A binder to this site on Prophage pi1 protein 38, from Lactobacillaceae, faced a mixed chemical problem: its helices and loops presented acidic, basic, polar and hydrophobic side chains close together. A series of antibody Fv variants was ranked against it, each differing by one substitution from the best design so far, the incumbent. None was made or assayed, so the structures and binding effects are all predictions.

Target sequence: MALITPQELRDELNIDDDNNELATLTSLISGATAMIKASIQMKITDDEILAVDAELYNRLIKTLATSMYYDRELSNGYSTGVRIMLTNLRSEIVGATDE

Starting Fv: VH: EVQLVESGGGLVQPGGSLRLSCAASGFTKKPRFMNWVRQAPGKGLEWVGQIRKIVDIVTTHYAESVKGRFTISRDDSKNSLYLQMNSLKTEDTAVYYCARNKAHEPNGFAYWGQGTTVTVSS VL: DIVMTQTPLSLSVTPGQPASISCKSSQSLVDTKGENELNWVLQKPGQSPQRLIYEASNRASGVPDRFSGSGSGTDFTLKISRVEAEDVGVYYCMQTADDYTFGQGTKLEIK

Here is the predicted structure of the unmutated complex.
């Protein structure tokens, strides 16, 4: 499964087909991926995360980018759902080794 | 019991090469992240690099002081981690440790080997 | 690289007394969900390093509760509430937020 595209996010949010909106969504997806990767592991890549759980990663990106679409500064911080998804995703990537 | 054992250290001249090994035993799964850390005589700890394998994606990361000269690799069929050291300098003289994280805990160095000594001298 | 600075570099403590070690980073170690990528490691004389604290404040398995870690962002502290003879060695802080780096180490001795 590939990384969510601005077109896919636009369509899911029922946003008008406008070049300015696609540029905005592109920037928000990029920002969301950067924030998520900073919470997981140094220099981790989209491909590494997608290989582990593409569905959770894309859900997290969509949720975070949507929040920033309506509130650029995330004035209320991360939602509980975002925190749970981040914790679960990180655990799958960094804590998966059995003892 | 889980164990990490380094080997392959020795005396080598500047400009030479040496390959270190780290054998893991007692672990039930292959680690995703493995690290090399070194300690020069009488000095502190210095991270050398990391190899990680996530599904089938393998990447390596190195401290600036060794980039281009050292190569980390792994052979999961042998539960082994390797450090190929080329163009060795006297500054590379150190005890070399391998280290890895523990399952169900955040990334870090939960397990350390005993170390193997590399001496780079004329 | 993120520079880690420890103070003091050497510490001499009477048994049973507390000890405190400071670690400062050149950049914030807090991730976007509020976790700090800071570890404390002890190397006892003649031994391999061992992990004491991860994520700034969590004791590793088997570490006595007289060890505690605190701090956030750039300023971190390791405290030993009552120093024992077995606590001698060199204490390092280590960041895992980017290419890993260690502090210079703090040598703890019994006086």
């Amino acid at each position: 499964m590939a990384l969510i595209t601005p077109q896919e996010l636009r369509d899911e949010l029922n946003i008008d087909d406008d070049n300015n909106e696609l540029a905005t969504l592109t920037s928000l997806i990029s920002g969301a991926t950067a924030m998520i990767k900073a919470s997981i592991q140094m220099k981790i890549t989209d491909d590494e995360i997608l290989a582990v759980d593409a569905e959770l990663y894309n859900r997290l990106i969509k949720t975070l980018a949507t929040s920033m679409y309506y509130d650029r500064e995330l004035s209320n911080g991360y939602s509980t759902g975002v925190r749970i998804m981040l914790t679960n995703l990180r655990s799958e990537i960094v804590g998966a080794t059995d003892e | 019991e889980v164990q990490l054992v380094e080997s392959g250290g020795g005396l080598v001249q500047p400009g030479g090469s040496l390959r270190l090994s780290c054998a893991a035993s007692g672990f039930t799964k292959k680690p995703r992240f493995m690290n090399w850390v070194r300690q020069a005589p009488g000095k502190g700890l210095e991270w050398v690099g990391q190899i990680r394998k996530i599904v089938d994606i393998v990447t390596t990361h190195y401290a600036e002081s060794v980039k281009g000269r050292f190569t980390i690799s792994r052979d999961d069929s042998k539960n082994s981690l390797y450090l190929q050291m080329n163009s060795l300098k006297t500054e590379d003289t150190a005890v070399y440790y391998c280290a890895r994280n523990k399952a169900h805990e955040p990334n870090g160095f939960a397990y350390w080997g005993q170390g193997t000594t590399v001496t780079v001298s004329s | 690289d993120i520079v880690m600075t420890q103070t003091p570099l050497s510490l001499s403590v009477t048994p049973g007394q507390p000890a405190s070690i400071s670690c400062k980073s050149s950049q914030s170690l807090v991730d976007t969900k509020g976790e700090n990528e800071l570890n404390w490691v002890l190397q006892k004389p003649g031994q391999s390093p061992q992990r004491l604290i991860y994520e700034a404040s969590n004791r590793a398995s088997g570490v006595p509760d007289r060890f505690s870690g605190s701090g956030s962002g750039t300023d971190f502290t390791l405290k030993i509430s009552r120093v024992e003879a077995e606590d001698v060695g060199v204490y390092y802080c280590m960041q895992t937020a980017d290419d890993y780096t260690f502090g210079q180490g703090t040598k703890l001795e019994i006086k």

The prefixes H: and L: mark the antibody's heavy and light chains, and unprefixed residues belong to the target. Numbering is sequential along each chain.

In round 1, the L:Lys33 to Ile variant was built from the starting design and was predicted to be the stronger binder, becoming the incumbent. In CDR-L1, the lysine had rested against Leu86 while holding its positive charge near Arg90. Isoleucine kept that packing and a backbone hydrogen bond to Arg83, and L:Asp31 gained a salt bridge to Arg90. Relief of charge repulsion probably outweighed the loss of hydrogen bonds elsewhere, to Gln41 and Tyr78.

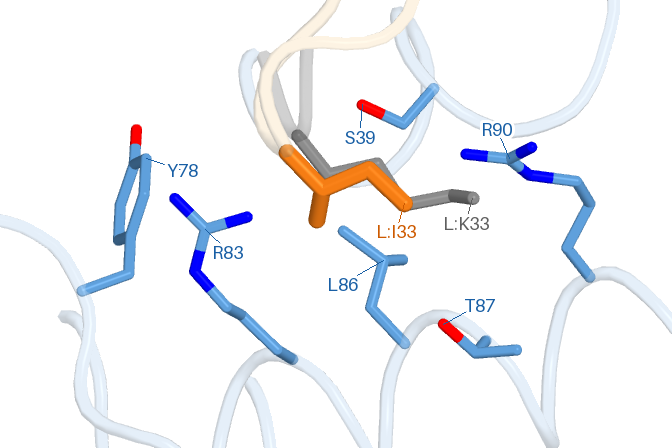
L:Lys33 to Ile, with the old side chain in gray, the new in orange, and target residues including Arg83, Leu86 and Arg90 in blue. Throughout, dashed lines are the polar contacts of just the one model drawn; the text goes by what most predictions agree on, which may be fewer bonds.

For H:Arg52 to Tyr in round 2, binding was expected to be far weaker than the incumbent's. This CDR-H2 arginine had paired with Glu48 and hydrogen-bonded to the backbone of Met42 and Lys43. The variant could not be placed reliably on the target, but a neutral, rigid tyrosine seemed unlikely to reproduce that network.

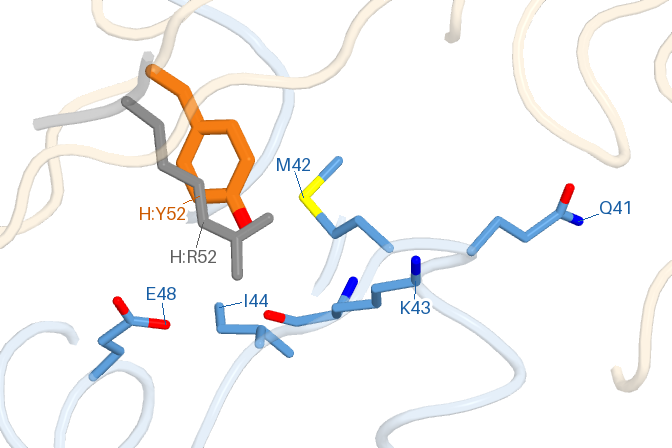
H:Arg52 to Tyr, with Met42, Lys43 and Glu48.

Computed affinity decreased following L:Asp98 to Ser in round 3. The CDR-L3 aspartate had formed a salt bridge with Lys43, whereas serine only grazed Met42. Lys43 also now lay near the like-charged H:Lys67, suggesting a poorer charge balance.

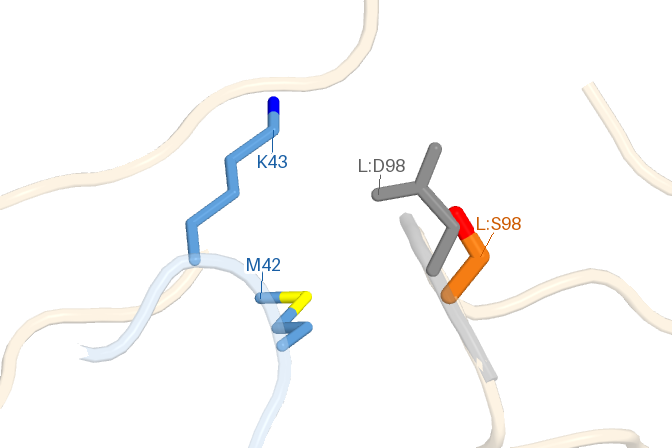
L:Asp98 to Ser, beside Met42 and Lys43.

Following H:Gly26 to Lys in round 4, the Fv was predicted to bind about as strongly as before. Neither residue made a lasting target contact from this CDR-H1 position, and the incumbent was retained.

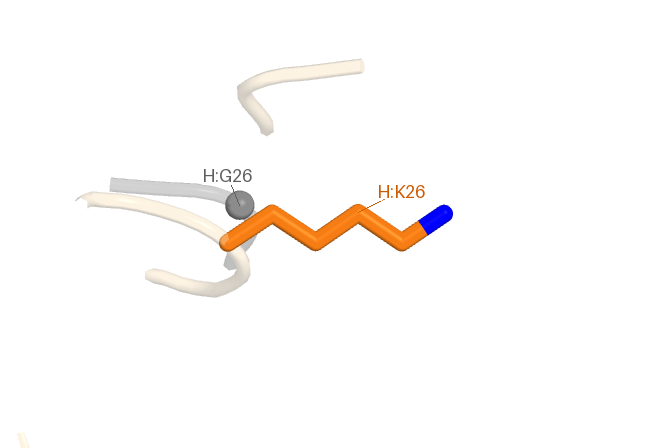
H:Gly26 to Lys, with no target residue near enough to draw.

The H:Thr28 to Ser variant of round 5 was modelled as neither stronger nor weaker than the incumbent and was set aside. Threonine in CDR-H1 had brushed the target's Asp98, and serine brushed Glu99, so the methyl group apparently mattered little.

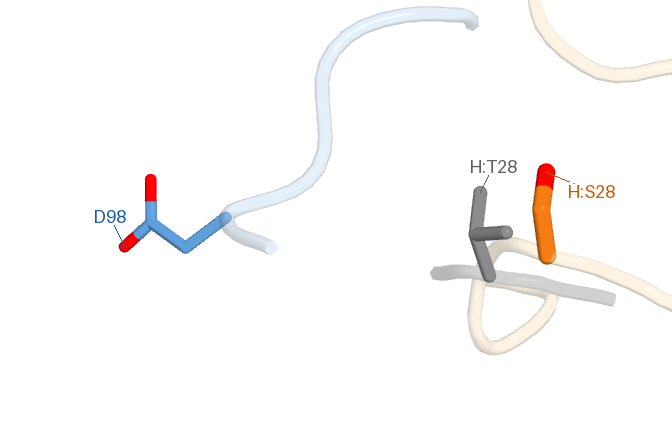
H:Thr28 to Ser, near the target's Asp98.

For L:Asp31 to Asn in round 6, expected binding was on par with the incumbent's. Packing against Ser39 and the salt bridge to Arg90 gave way to glancing contacts. Nearby L:Glu35 picked up a bridge to Arg90, which may have compensated. The aspartate stayed.

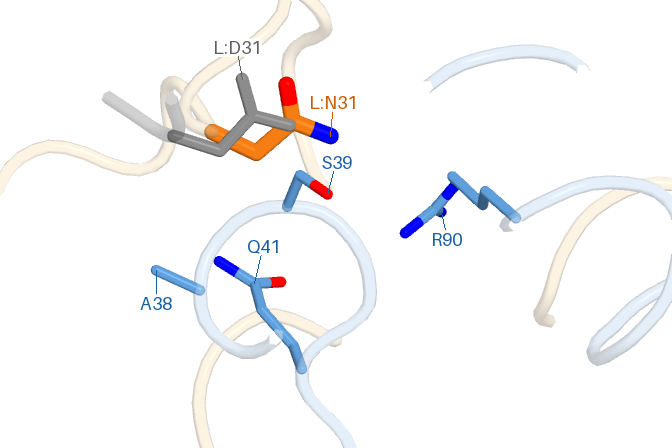
L:Asp31 to Asn, with Ala38, Ser39, Gln41 and Arg90.

Predicted affinity fell sharply following H:Ile54 to His in round 7. The CDR-H2 isoleucine had lain against Glu48, whose side chain offers nonpolar carbons as well as a charge. A polar ring may have fitted there poorly, though no dependable structure emerged to show it.

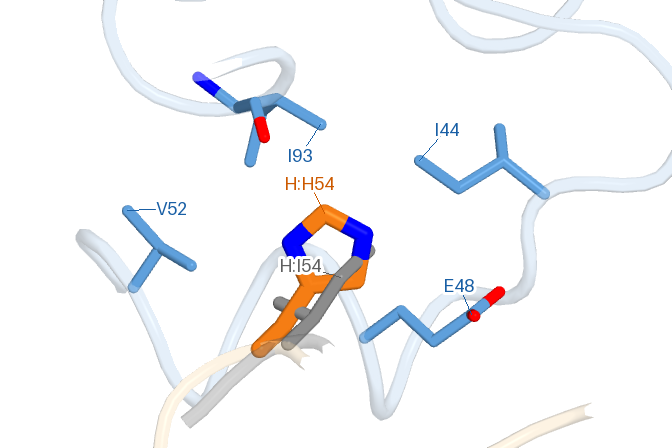
H:Ile54 to His, among Ile44, Glu48, Val52 and Ile93.

After H:Phe33 to His in round 8, the Fv was computed to bind more weakly. The CDR-H1 phenyl ring had packed against Gln41, Ile93 and Val94, while histidine offered only a hydrogen bond to Gln41, and H:Asn107 lost its own bond to that residue. The polar contact apparently did not repay the lost hydrophobic packing.

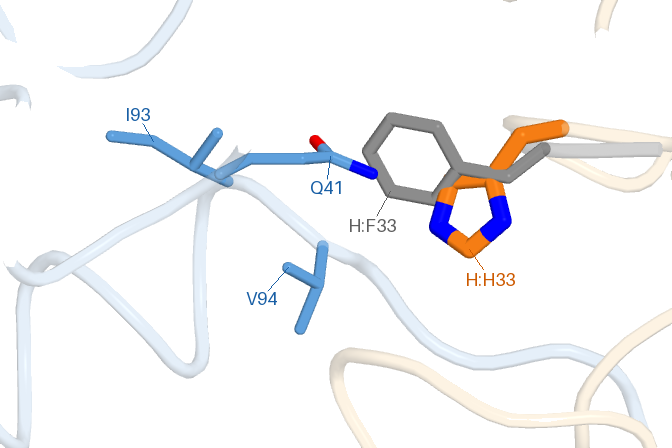
H:Phe33 to His, with Gln41, Ile93 and Val94.

Round 9 built H:Ile57 to Tyr from the incumbent, giving a much weaker predicted binder. Isoleucine in CDR-H2 had sat against Asp47 and Glu48. Tyrosine may have been too bulky, but its complex was too uncertain to read contacts from.

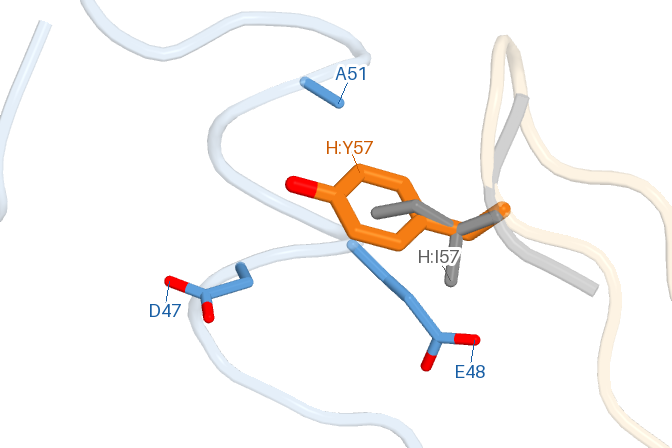
H:Ile57 to Tyr, beside Asp47, Glu48 and Ala51.

For H:Ile54 to Asn in round 10, binding was expected to be far weaker than the incumbent's. Again there was no trustworthy pose. Asparagine is close to isoleucine in size, so together with the histidine result this suggested a need for nonpolar character or aliphatic shape against Glu48.

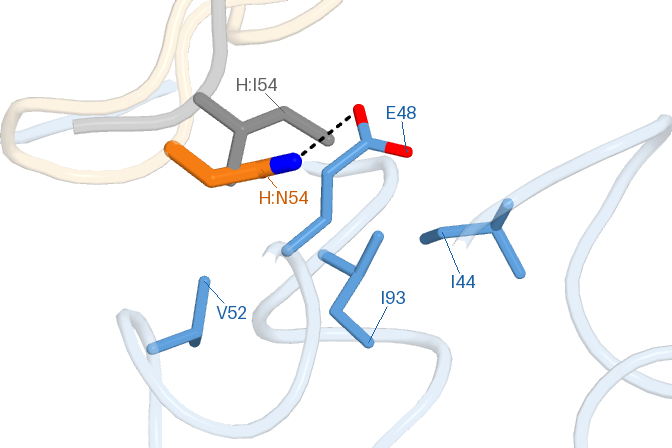
H:Ile54 to Asn, among Ile44, Glu48, Val52 and Ile93.

Modelled affinity was roughly maintained following H:Asn107 to Tyr in round 11. This CDR-H3 position exchanged a hydrogen bond to Gln41 for a marginal contact with Arg90, implying that the bond was dispensable. The substitution was not carried forward.

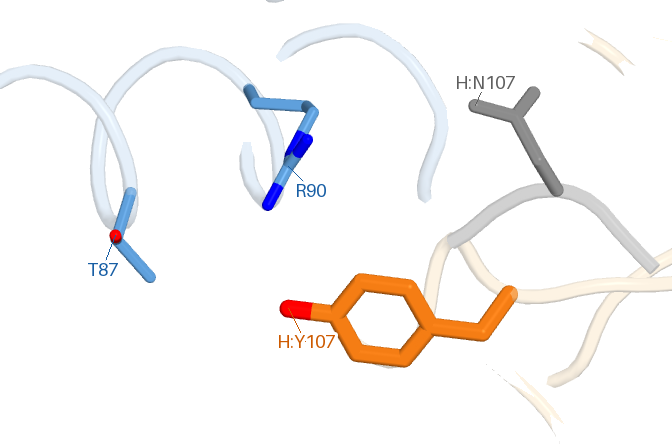
H:Asn107 to Tyr, with the old binder overlaid on the new pose near Thr87 and Arg90.

Following L:Asp98 to Val in round 12, the Fv was predicted to bind more weakly. Valine found no stable contact, and Lys43 lost its salt bridges to both this position and L:Asp99, again ending up near H:Lys67. With polar and nonpolar replacements both falling short, the missing charge was the likely cause.

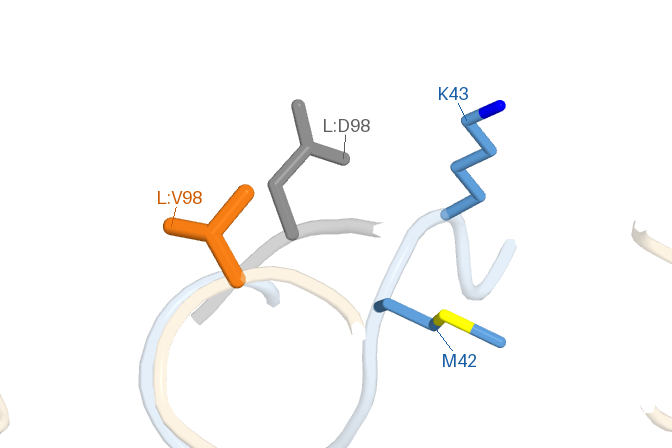
L:Asp98 to Val, beside Met42 and Lys43.

The L:Thr32 to Phe variant of round 13 was computed to be by far the stronger binder and replaced the incumbent. In CDR-L1, threonine had hydrogen-bonded to Ser39 and the Met35 backbone while touching Met35, Tyr78 and Leu86. Phenylalanine gave up those bonds, kept the packing and reached Leu64 and Val82 as well. The ring probably filled a hydrophobic pocket that threonine had only partly occupied. Around it, L:Asp31 gained a hydrogen bond to Ser39, H:Asn107 one to the Ile40 backbone, and L:Glu35 a salt bridge to Arg90.

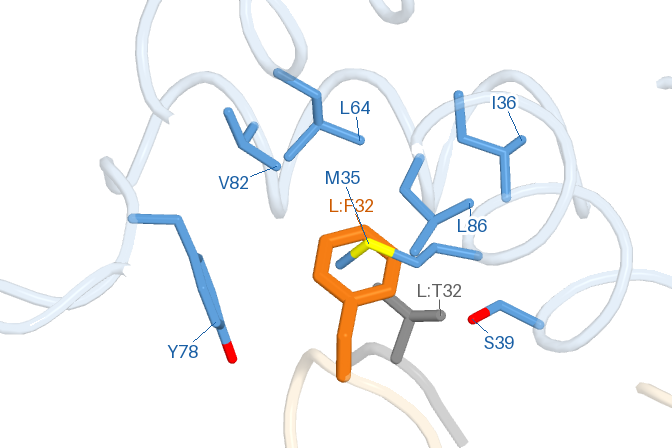
L:Thr32 to Phe, with Met35, Ser39, Leu64, Tyr78, Val82 and Leu86.

For H:Ile57 to Leu in round 14, expected binding was level with that of the incumbent, which stayed. Leucine met Asp47 and Glu48 as isoleucine had. Set beside the tyrosine result, this suggested that the position tolerated different branching in an aliphatic side chain of the same size.

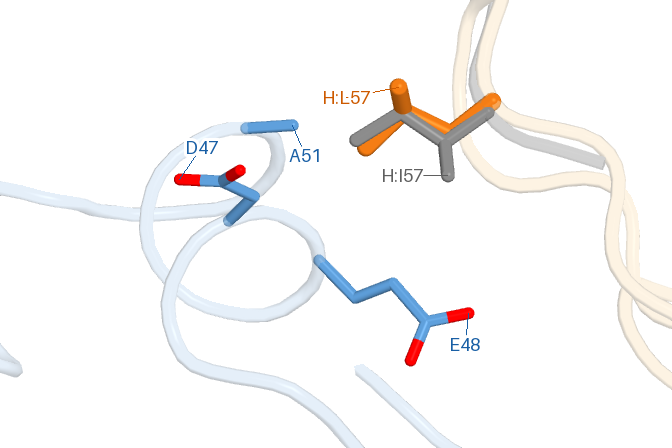
H:Ile57 to Leu, beside Asp47, Glu48 and Ala51.

Predicted affinity held about steady following L:Glu35 to Asn in round 15. The CDR-L1 salt bridge to Arg90 dwindled to a faint contact, perhaps at little cost because L:Asp31 also paired with that arginine. The glutamate was kept.

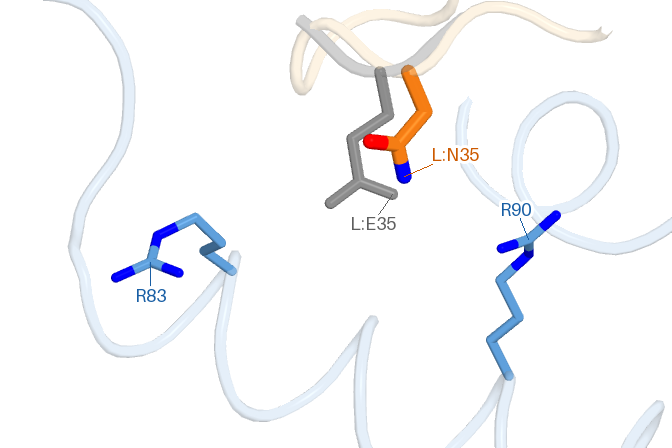
L:Glu35 to Asn, near Arg83 and Arg90.

After H:Thr59 to His in round 16, the Fv was modelled to bind about as strongly as before, leaving the incumbent in place. Histidine preserved this CDR-H2 hydrogen bond to Glu48 and added packing there. Any benefit may have been offset as H:Asn101 lost its bond to the Val94 backbone and L:Ile33 its packing against Arg83.

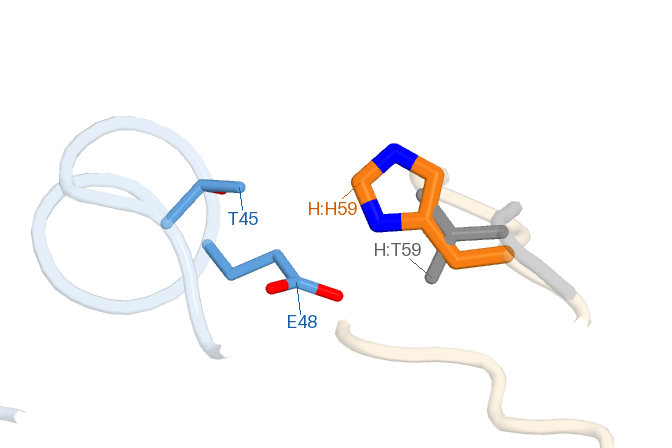
H:Thr59 to His, with Thr45 and Glu48.

In round 17, the L:Glu37 to Phe variant was the stronger predicted binder and became the incumbent. This CDR-L1 glutamate had bridged to Arg90 in the starting design, but by now it only skimmed Ser39. Phenylalanine packed against that serine, plausibly replacing an underused charge with useful surface contact.

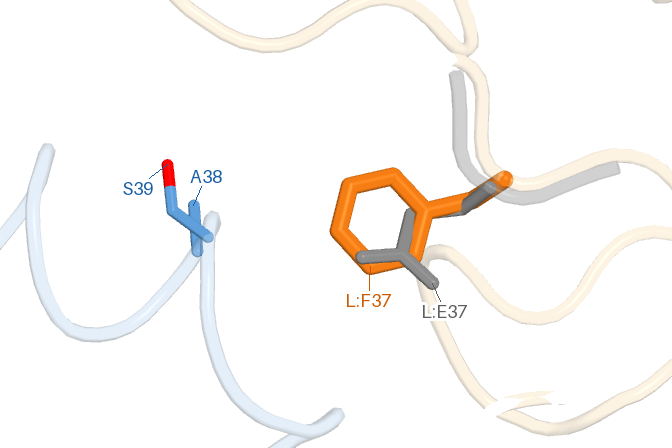
L:Glu37 to Phe, beside Ala38 and Ser39.

The best design overall combined L:Lys33 to Ile, L:Thr32 to Phe and L:Glu37 to Phe. It was predicted to bind far more strongly than the start, with a confidently modelled interface.

Final Fv: VH: EVQLVESGGGLVQPGGSLRLSCAASGFTKKPRFMNWVRQAPGKGLEWVGQIRKIVDIVTTHYAESVKGRFTISRDDSKNSLYLQMNSLKTEDTAVYYCARNKAHEPNGFAYWGQGTTVTVSS VL: DIVMTQTPLSLSVTPGQPASISCKSSQSLVDFIGENFLNWVLQKPGQSPQRLIYEASNRASGVPDRFSGSGSGTDFTLKISRVEAEDVGVYYCMQTADDYTFGQGTKLEIK

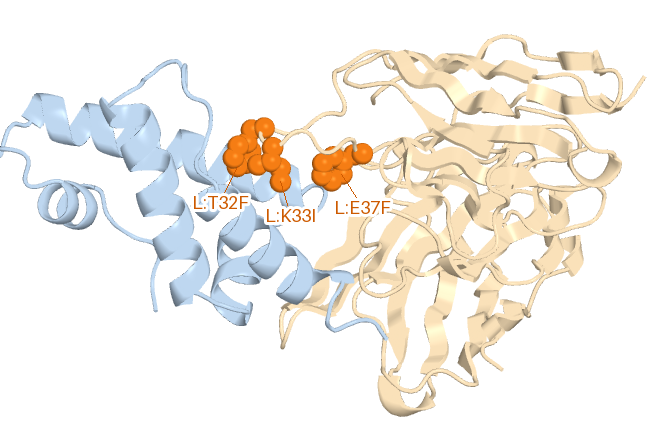
The final complex, with the target in pale blue, the binder in pale orange and the side chains that differ from the start as orange spheres.

The predictions favored hydrophobic side chains in CDR-L1: an aromatic ring at L:32 against Met35, Leu64, Tyr78, Val82 and Leu86, an uncharged aliphatic residue at L:33 against Leu86, and a ring at L:37 against Ser39. They also favored an acid at L:98 for Lys43. Near Arg90, either L:Asp31 or L:Glu35 could be neutralized, though removing both was never tried. On the heavy chain, the preferred residues were arginine at H:52 for Glu48 and the nearby loop backbone, phenylalanine at H:33 against Gln41 and Val94, isoleucine at H:54, and isoleucine or leucine at H:57. Positions H:26, H:28, H:59 and H:107 each tolerated the one substitution tried. The predictions argued against a positive charge at L:33, a neutral residue at L:98, polar replacements at H:33 or H:54, and tyrosine at H:52 or H:57.